# Reshaping a nanobody against a beta-trefoil lectin domain

The starting design is a nanobody modelled against a ricin-type beta-trefoil lectin domain protein from Streptomyces.

Target: MPVADPLPTASTFTLKGTGSGRCLDVPNGQTGVQVQIYACSGNANQTITRTSAGELRVSGKCLAANADGTTTGTKVILWACNGKTSQQWSFRVDGSIVNRSNGLVLDVTGAGTANGAKVQLWTGLGTANQTWTRS

Starting nanobody: EVQLVESGGGTVQPGGSLRLSCEVSGTFFSIYRAGWDRQAPGKQRELVATIFSDGEAYYADSVKGRFAISRDKDKNTVYLEMNNLKPEDTAVYYCDVVTRNLVTGKYRHSWGQGTQVTVSS

Numbering is sequential along each chain and follows no antibody scheme. The binder's CDR2 lies across target Val98 and Gly103, while its Asp54 and Glu56 form salt bridges with target Arg92. CDR1 and CDR3 meet the target loop from Thr123 to Gly126, and framework residues add further contacts. All structures and binding effects here are computed, not measured.

## Mutant 1

The binder receives lysine in place of Tyr32, leucine in place of Tyr58 and arginine in place of Tyr107. Tyr32 hydrogen-bonds to target Asp94, Tyr58 covers target Val98, Arg100, Asn102 and Gly103, and Tyr107 meets target Leu125 and Gly126. The mutant is predicted to bind much less strongly than the starting design. No reliable pose emerges, perhaps because so much aromatic surface is lost.

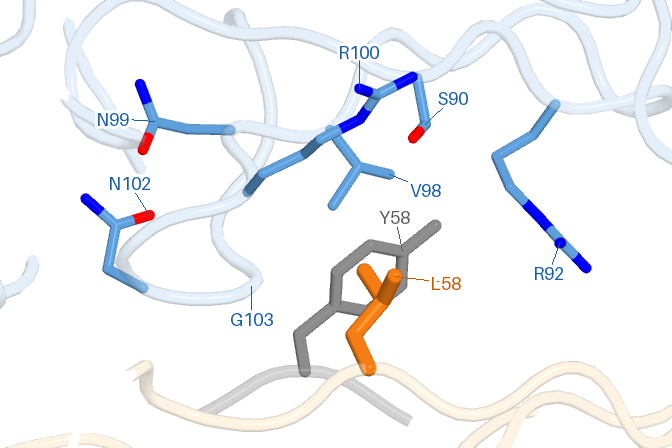
Leucine (orange) in place of Tyr58 (gray), with target residues including Val98 and Arg100 (blue). Each close-up shows one of several predicted models, with close polar atoms joined by dashes; the text goes by what most predictions agree on, which may be fewer bonds.

## Mutant 2

Isoleucine goes in place of Tyr32, the partner of target Asp94, and serine in place of Tyr59, which grazes target Arg100 to Asn102. The pair is predicted to be detrimental to binding. The pose is uncertain, but isoleucine cannot supply tyrosine's hydrogen bond.

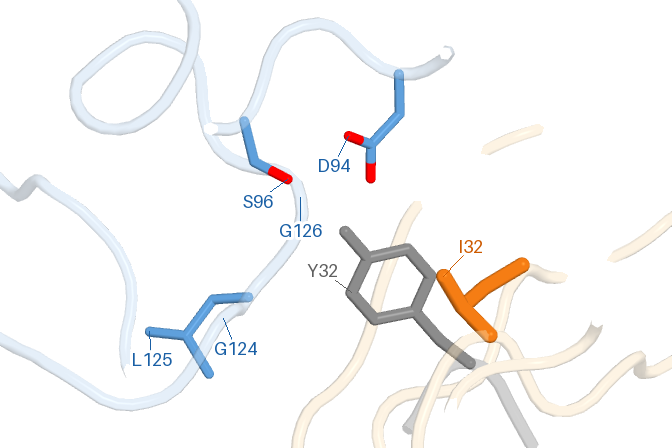
Isoleucine in place of Tyr32, with target Asp94 and Leu125.

## Mutant 3

Serine stands in place of Arg33, which rests on target Thr123, and histidine in place of Phe52, which lies against target Arg92 and Val98. The model says the interface weakens greatly. It finds no dependable pose, and lost packing at either position could be responsible.

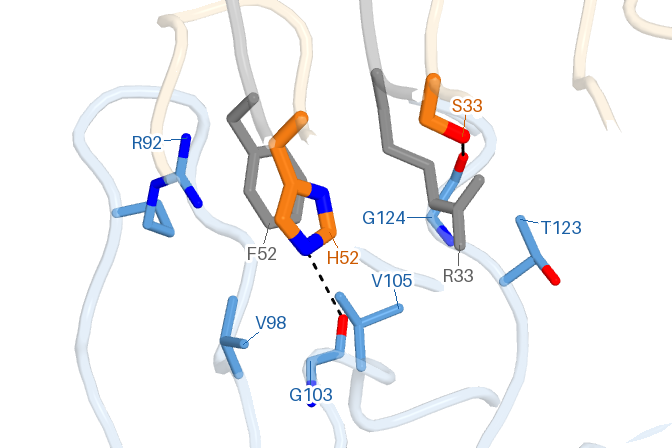
Histidine in place of Phe52 and serine in place of Arg33, with target Arg92 and Thr123.

## Mutant 4

The sole replacement is proline in place of Tyr58, the CDR2 ring over target Val98 and Arg100. Predicted binding falls far below the running best, with no settled pose. Proline removes the aromatic ring and may also distort the backbone.

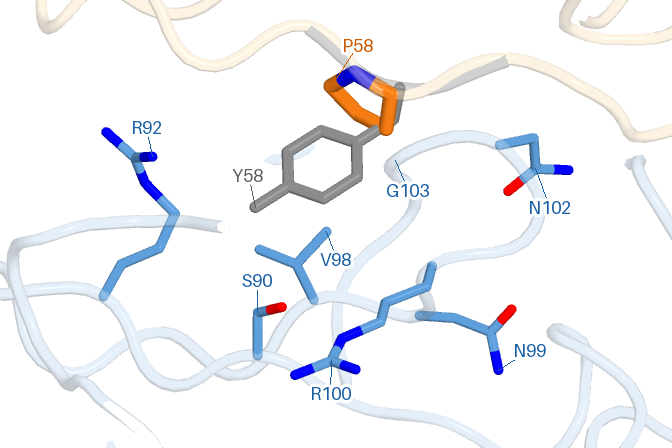
Proline in place of Tyr58, overlaid on the earlier pose beside target Val98 and Arg100.

## Mutant 5

CDR2 takes serine in place of Thr50, isoleucine in place of Tyr58 and lysine in place of Tyr59. Thr50 hydrogen-bonds to the backbone of target Asn102, a residue that Tyr58 presses against and Tyr59 skims. The combination is predicted to be highly detrimental. No trustworthy pose results, and the missing ring at 58 is again a plausible cause.

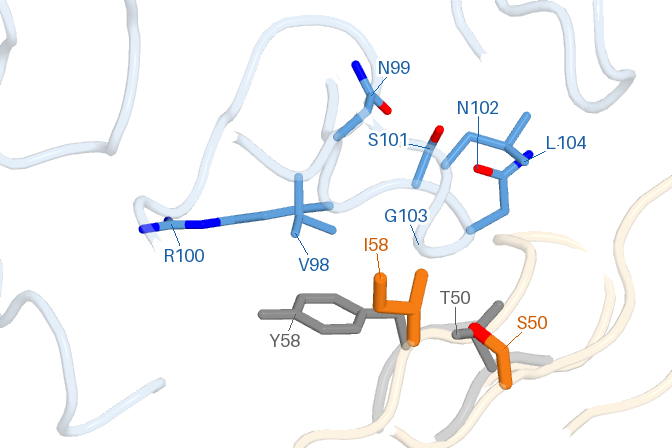
Isoleucine in place of Tyr58 and serine in place of Thr50, overlaid on the earlier pose beside target Asn102 and Gly103.

## Mutant 6

Histidine in place of Arg33 and alanine in place of Thr50 alter the binder's contacts with target Thr123 and Asn102, respectively. In the model, the interface becomes much weaker. The placement is unclear, though shorter side chains may fall short of these partners.

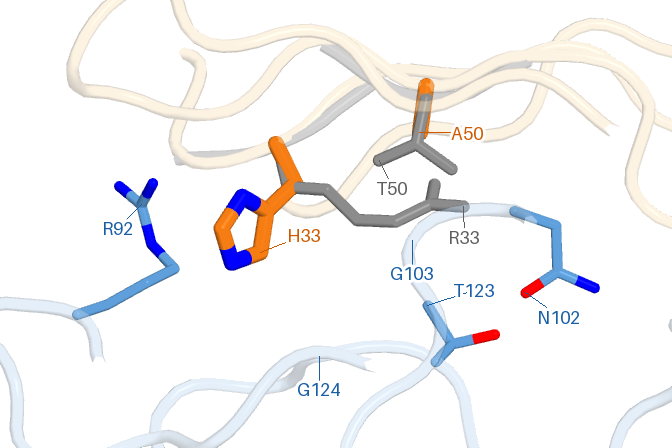
Histidine in place of Arg33 and alanine in place of Thr50, overlaid on the earlier pose beside target Thr123 and Asn102.

## Mutant 7

This mutant has tyrosine in place of Phe52, phenylalanine in place of Tyr58 and isoleucine in place of Val103. Both original rings touch target Val98, while Val103, in CDR3, makes no lasting contact. It is predicted to bind more strongly and becomes the running best.

Tyr52 keeps the old packing and adds a hydrogen bond to the backbone of target Gly103. Phe58 gains target Ser90 and loses Asn102, while Ile103 stays clear. Keeping both rings while relocating a hydroxyl may help, but no replacement is tested alone.

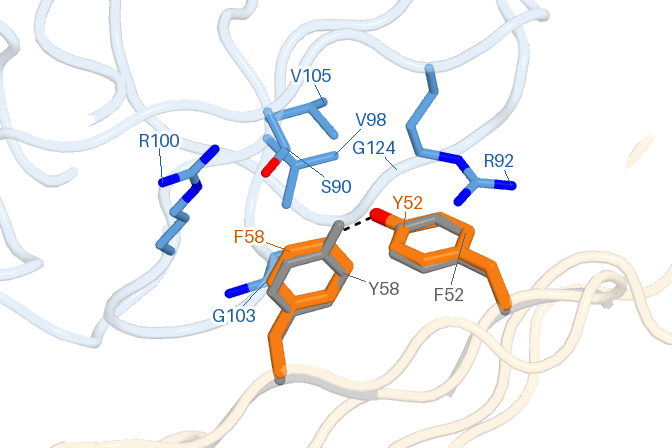
Phenylalanine in place of Tyr58 and tyrosine in place of Phe52, with target Ser90, Arg92, Val98 and Gly103.

## Mutant 8

Serine goes in place of Tyr52, which touches target Arg92, Val98 and Gly103. This is predicted to harm binding severely, leaving no reliable pose. A hydroxyl without the ring's bulk and reach appears insufficient.

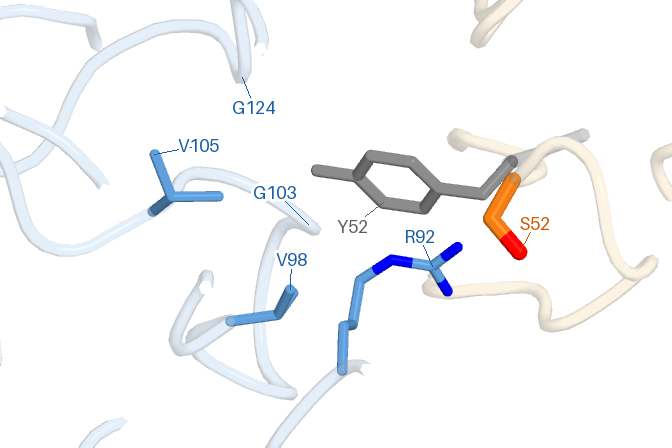
Serine in place of Tyr52, overlaid on the earlier pose beside target Arg92 and Gly103.

## Mutant 9

The binder takes threonine in place of Arg33, now against target Thr123 and Gly124, and lysine in place of Tyr52, against target Arg92. The model indicates a far weaker interface. The pose is unresolved, but lysine could repel that arginine.

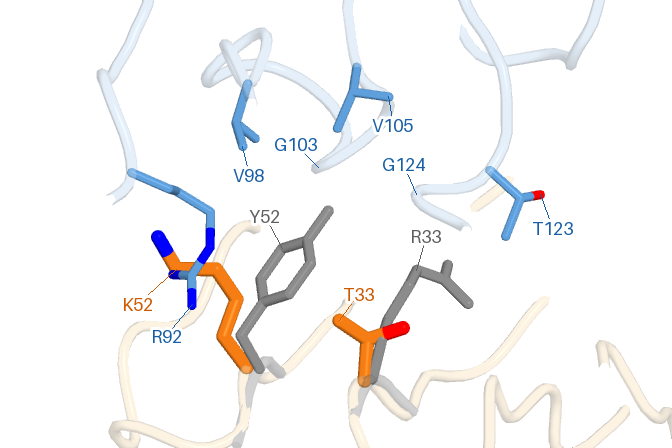
Lysine in place of Tyr52 and threonine in place of Arg33, overlaid on the earlier pose beside target Arg92 and Thr123.

## Mutant 10

Methionine stands in place of Ala34, a CDR1 residue with no consistent target contact. The mutant is predicted to bind much more strongly and becomes the running best.

Met34 makes no steady contact either. However, binder Arg33 trades packing on target Thr123 for hydrogen bonds to it and to the Gly124 backbone. Binder Gln44 gains a hydrogen bond to target Thr71, while binder Thr50 releases target Asn102 and Gly103. The larger side chain probably acts indirectly, by adjusting the nanobody's own packing.

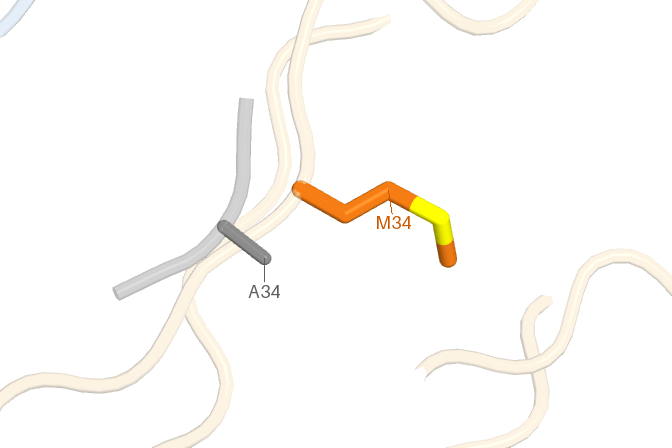
Methionine in place of Ala34, with no target residue near enough to draw.

## Mutant 11

Phenylalanine goes in place of both Tyr32 and Tyr107, and glycine in place of Asp96. Tyr32 hydrogen-bonds to target Asp94, Tyr107 rests on target Gly126, and Asp96 brushes target Thr123. The set is predicted to be detrimental. Both rings keep their packing, so the lost bond to target Asp94 is a likely contributor, though glycine may also loosen CDR3.

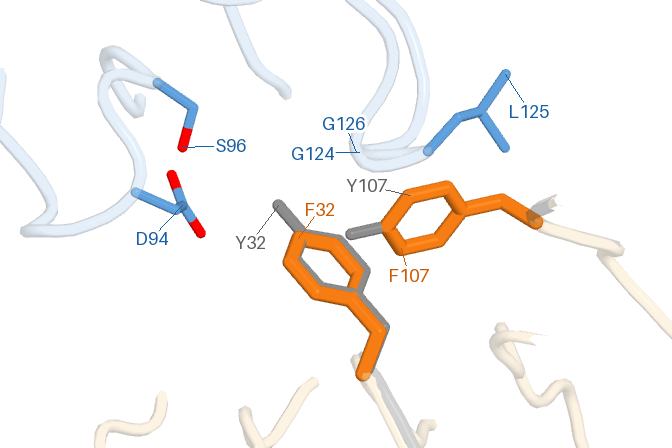
Phenylalanine in place of Tyr32 and Tyr107, with target Asp94, Leu125 and Gly126.

## Mutant 12

CDR3 receives asparagine in place of Asp96, which skims target Thr123, and threonine in place of its own Val98, which meets target Leu125. The model says the interface weakens. Thr98 keeps that packing and hydrogen-bonds to the backbone of target Gly124, but binder Arg33 loses its bond to target Thr123. The exchange may be unfavorable overall.

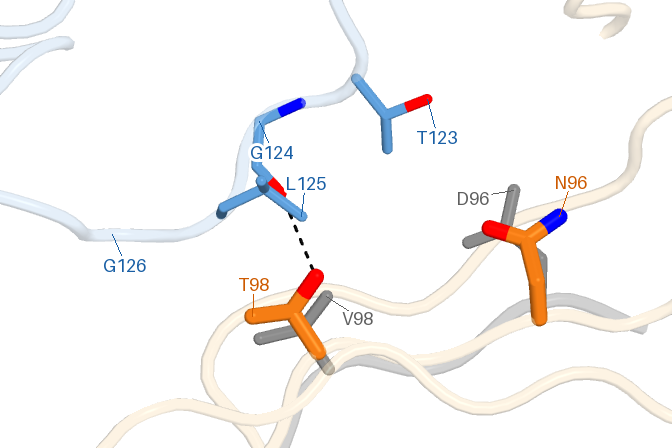
Threonine in place of binder Val98 and asparagine in place of Asp96, with target Thr123 to Gly126.

## Mutant 13

Isoleucine in place of Tyr32 accompanies arginine in place of Asp54, changing the partners of target Asp94 and Arg92. Computed binding is much weaker than for the running best. The pose shifts, Ile32 only grazes target Thr123 to Leu125, and hydrogen bonds to target Gly124 and Thr71 disappear. Arg54 sits near target Arg92, where the like charges probably repel.

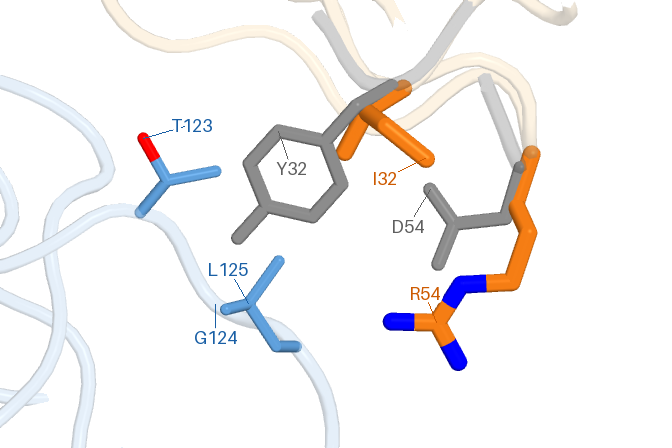
Isoleucine in place of Tyr32 and arginine in place of Asp54, with the old binder overlaid on the new pose beside target Thr123 to Leu125.

## Mutant 14

Asparagine goes in place of Asp54, which forms a salt bridge with target Arg92. This alone is predicted to be highly detrimental, and no dependable pose remains. Because asparagine is similar in size, the negative charge seems to be what matters.

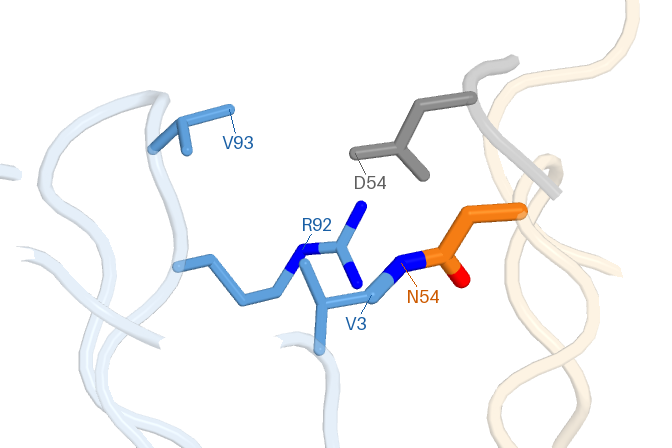
Asparagine in place of Asp54, with target Arg92 and Val93.

## Mutant 15

Asparagine stands in place of Tyr52, which now packs against target Arg92. The modelled interface weakens sharply and has no clear pose. A short amide probably cannot match a broad ring against arginine.

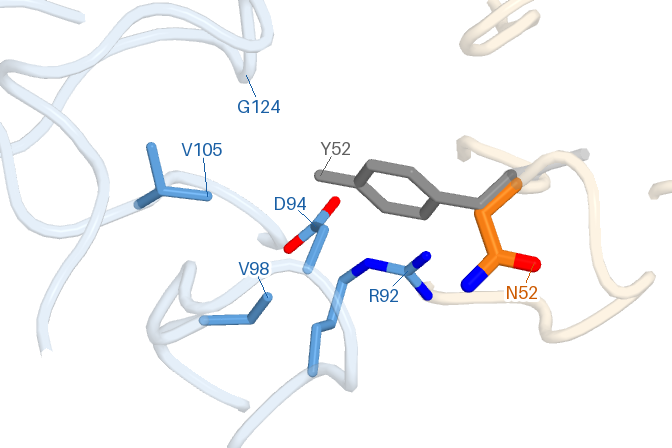
Asparagine in place of Tyr52, overlaid on the earlier pose beside target Arg92.

## Mutant 16

The binder takes glycine in place of Tyr52 and serine in place of Val98, which contact target Arg92 and Leu125, respectively. It is expected to bind far less strongly than the running best. Its pose is uncertain, but reduced packing surface at both sites is a plausible cause.

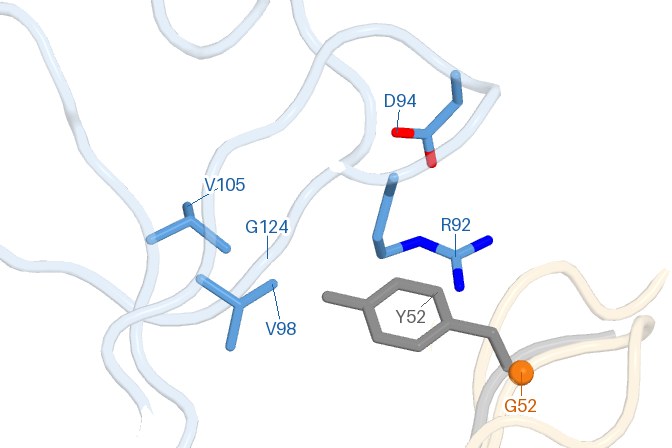
Glycine in place of Tyr52, overlaid on the earlier pose beside target Arg92.

## Mutant 17

Lysine goes in place of Tyr59, which skims target Arg100 to Gly103, and asparagine in place of Tyr107, which rests on target Gly126. The pair is predicted to benefit binding, and the mutant becomes the running best. Asn107 hydrogen-bonds to the backbone of target Leu125, while Lys59 remains peripheral. The new bond may explain the gain, although neither replacement is isolated.

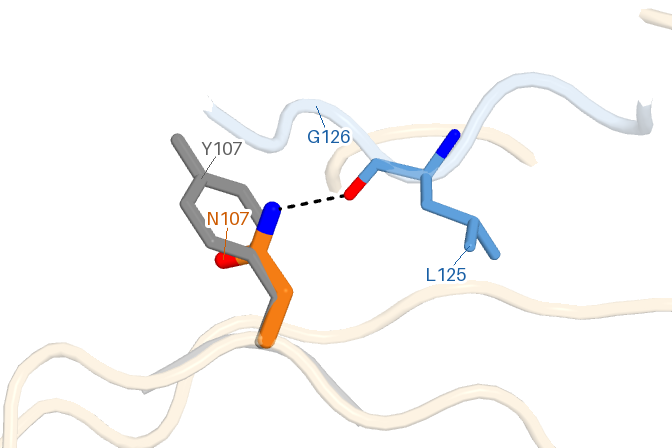
Asparagine in place of Tyr107, with target Leu125 and Gly126.

## Mutant 18

Glutamine in place of Tyr52 and tyrosine in place of Asp54 alter a ring and a charge that both engage target Arg92. The model says the interface weakens greatly. No reliable pose emerges, and a ring at 54 apparently cannot make up for those losses.

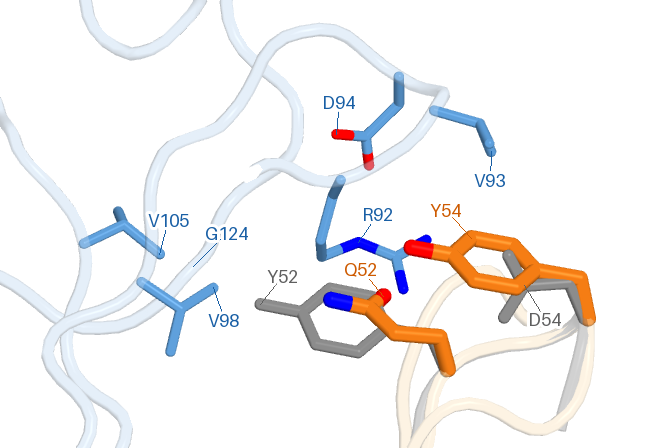
Glutamine in place of Tyr52 and tyrosine in place of Asp54, overlaid on the earlier pose beside target Arg92.

## What the predictions favor

Mutant 17 is the overall best, predicted to bind far more strongly than the start. It carries Met34, Tyr52, Phe58, Lys59, Ile103 and Asn107.

Final nanobody: EVQLVESGGGTVQPGGSLRLSCEVSGTFFSIYRMGWDRQAPGKQRELVATIYSDGEAFKADSVKGRFAISRDKDKNTVYLEMNNLKPEDTAVYYCDVVTRNLITGKNRHSWGQGTQVTVSS

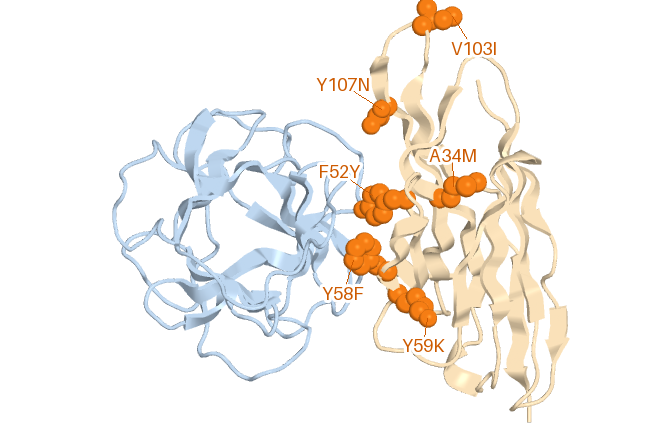
The final complex, with the target pale blue, the binder pale orange and side chains that differ from the start as orange spheres.

The predictions favor a binder that surrounds target Arg92 with aromatic rings at 52 and 58 and acidic side chains at 54 and 56, although 56 is never varied. They also favor tyrosine at 32 for its hydrogen bond to target Asp94. Along the target's Thr123 to Gly126 loop, binder Arg33 and Asn107 supply hydrogen bonds, while binder Val98 and His109 pack against target Leu125. Methionine is preferred to alanine at 34, despite making no steady contact.

The predictions argue most clearly against small or flexible polar residues at 52, loss of the negative charge at 54 and proline at 58. Aliphatic residues at 58 and replacements of Tyr32, Arg33 or binder Val98 also look unfavorable, though that evidence comes only from combined replacements.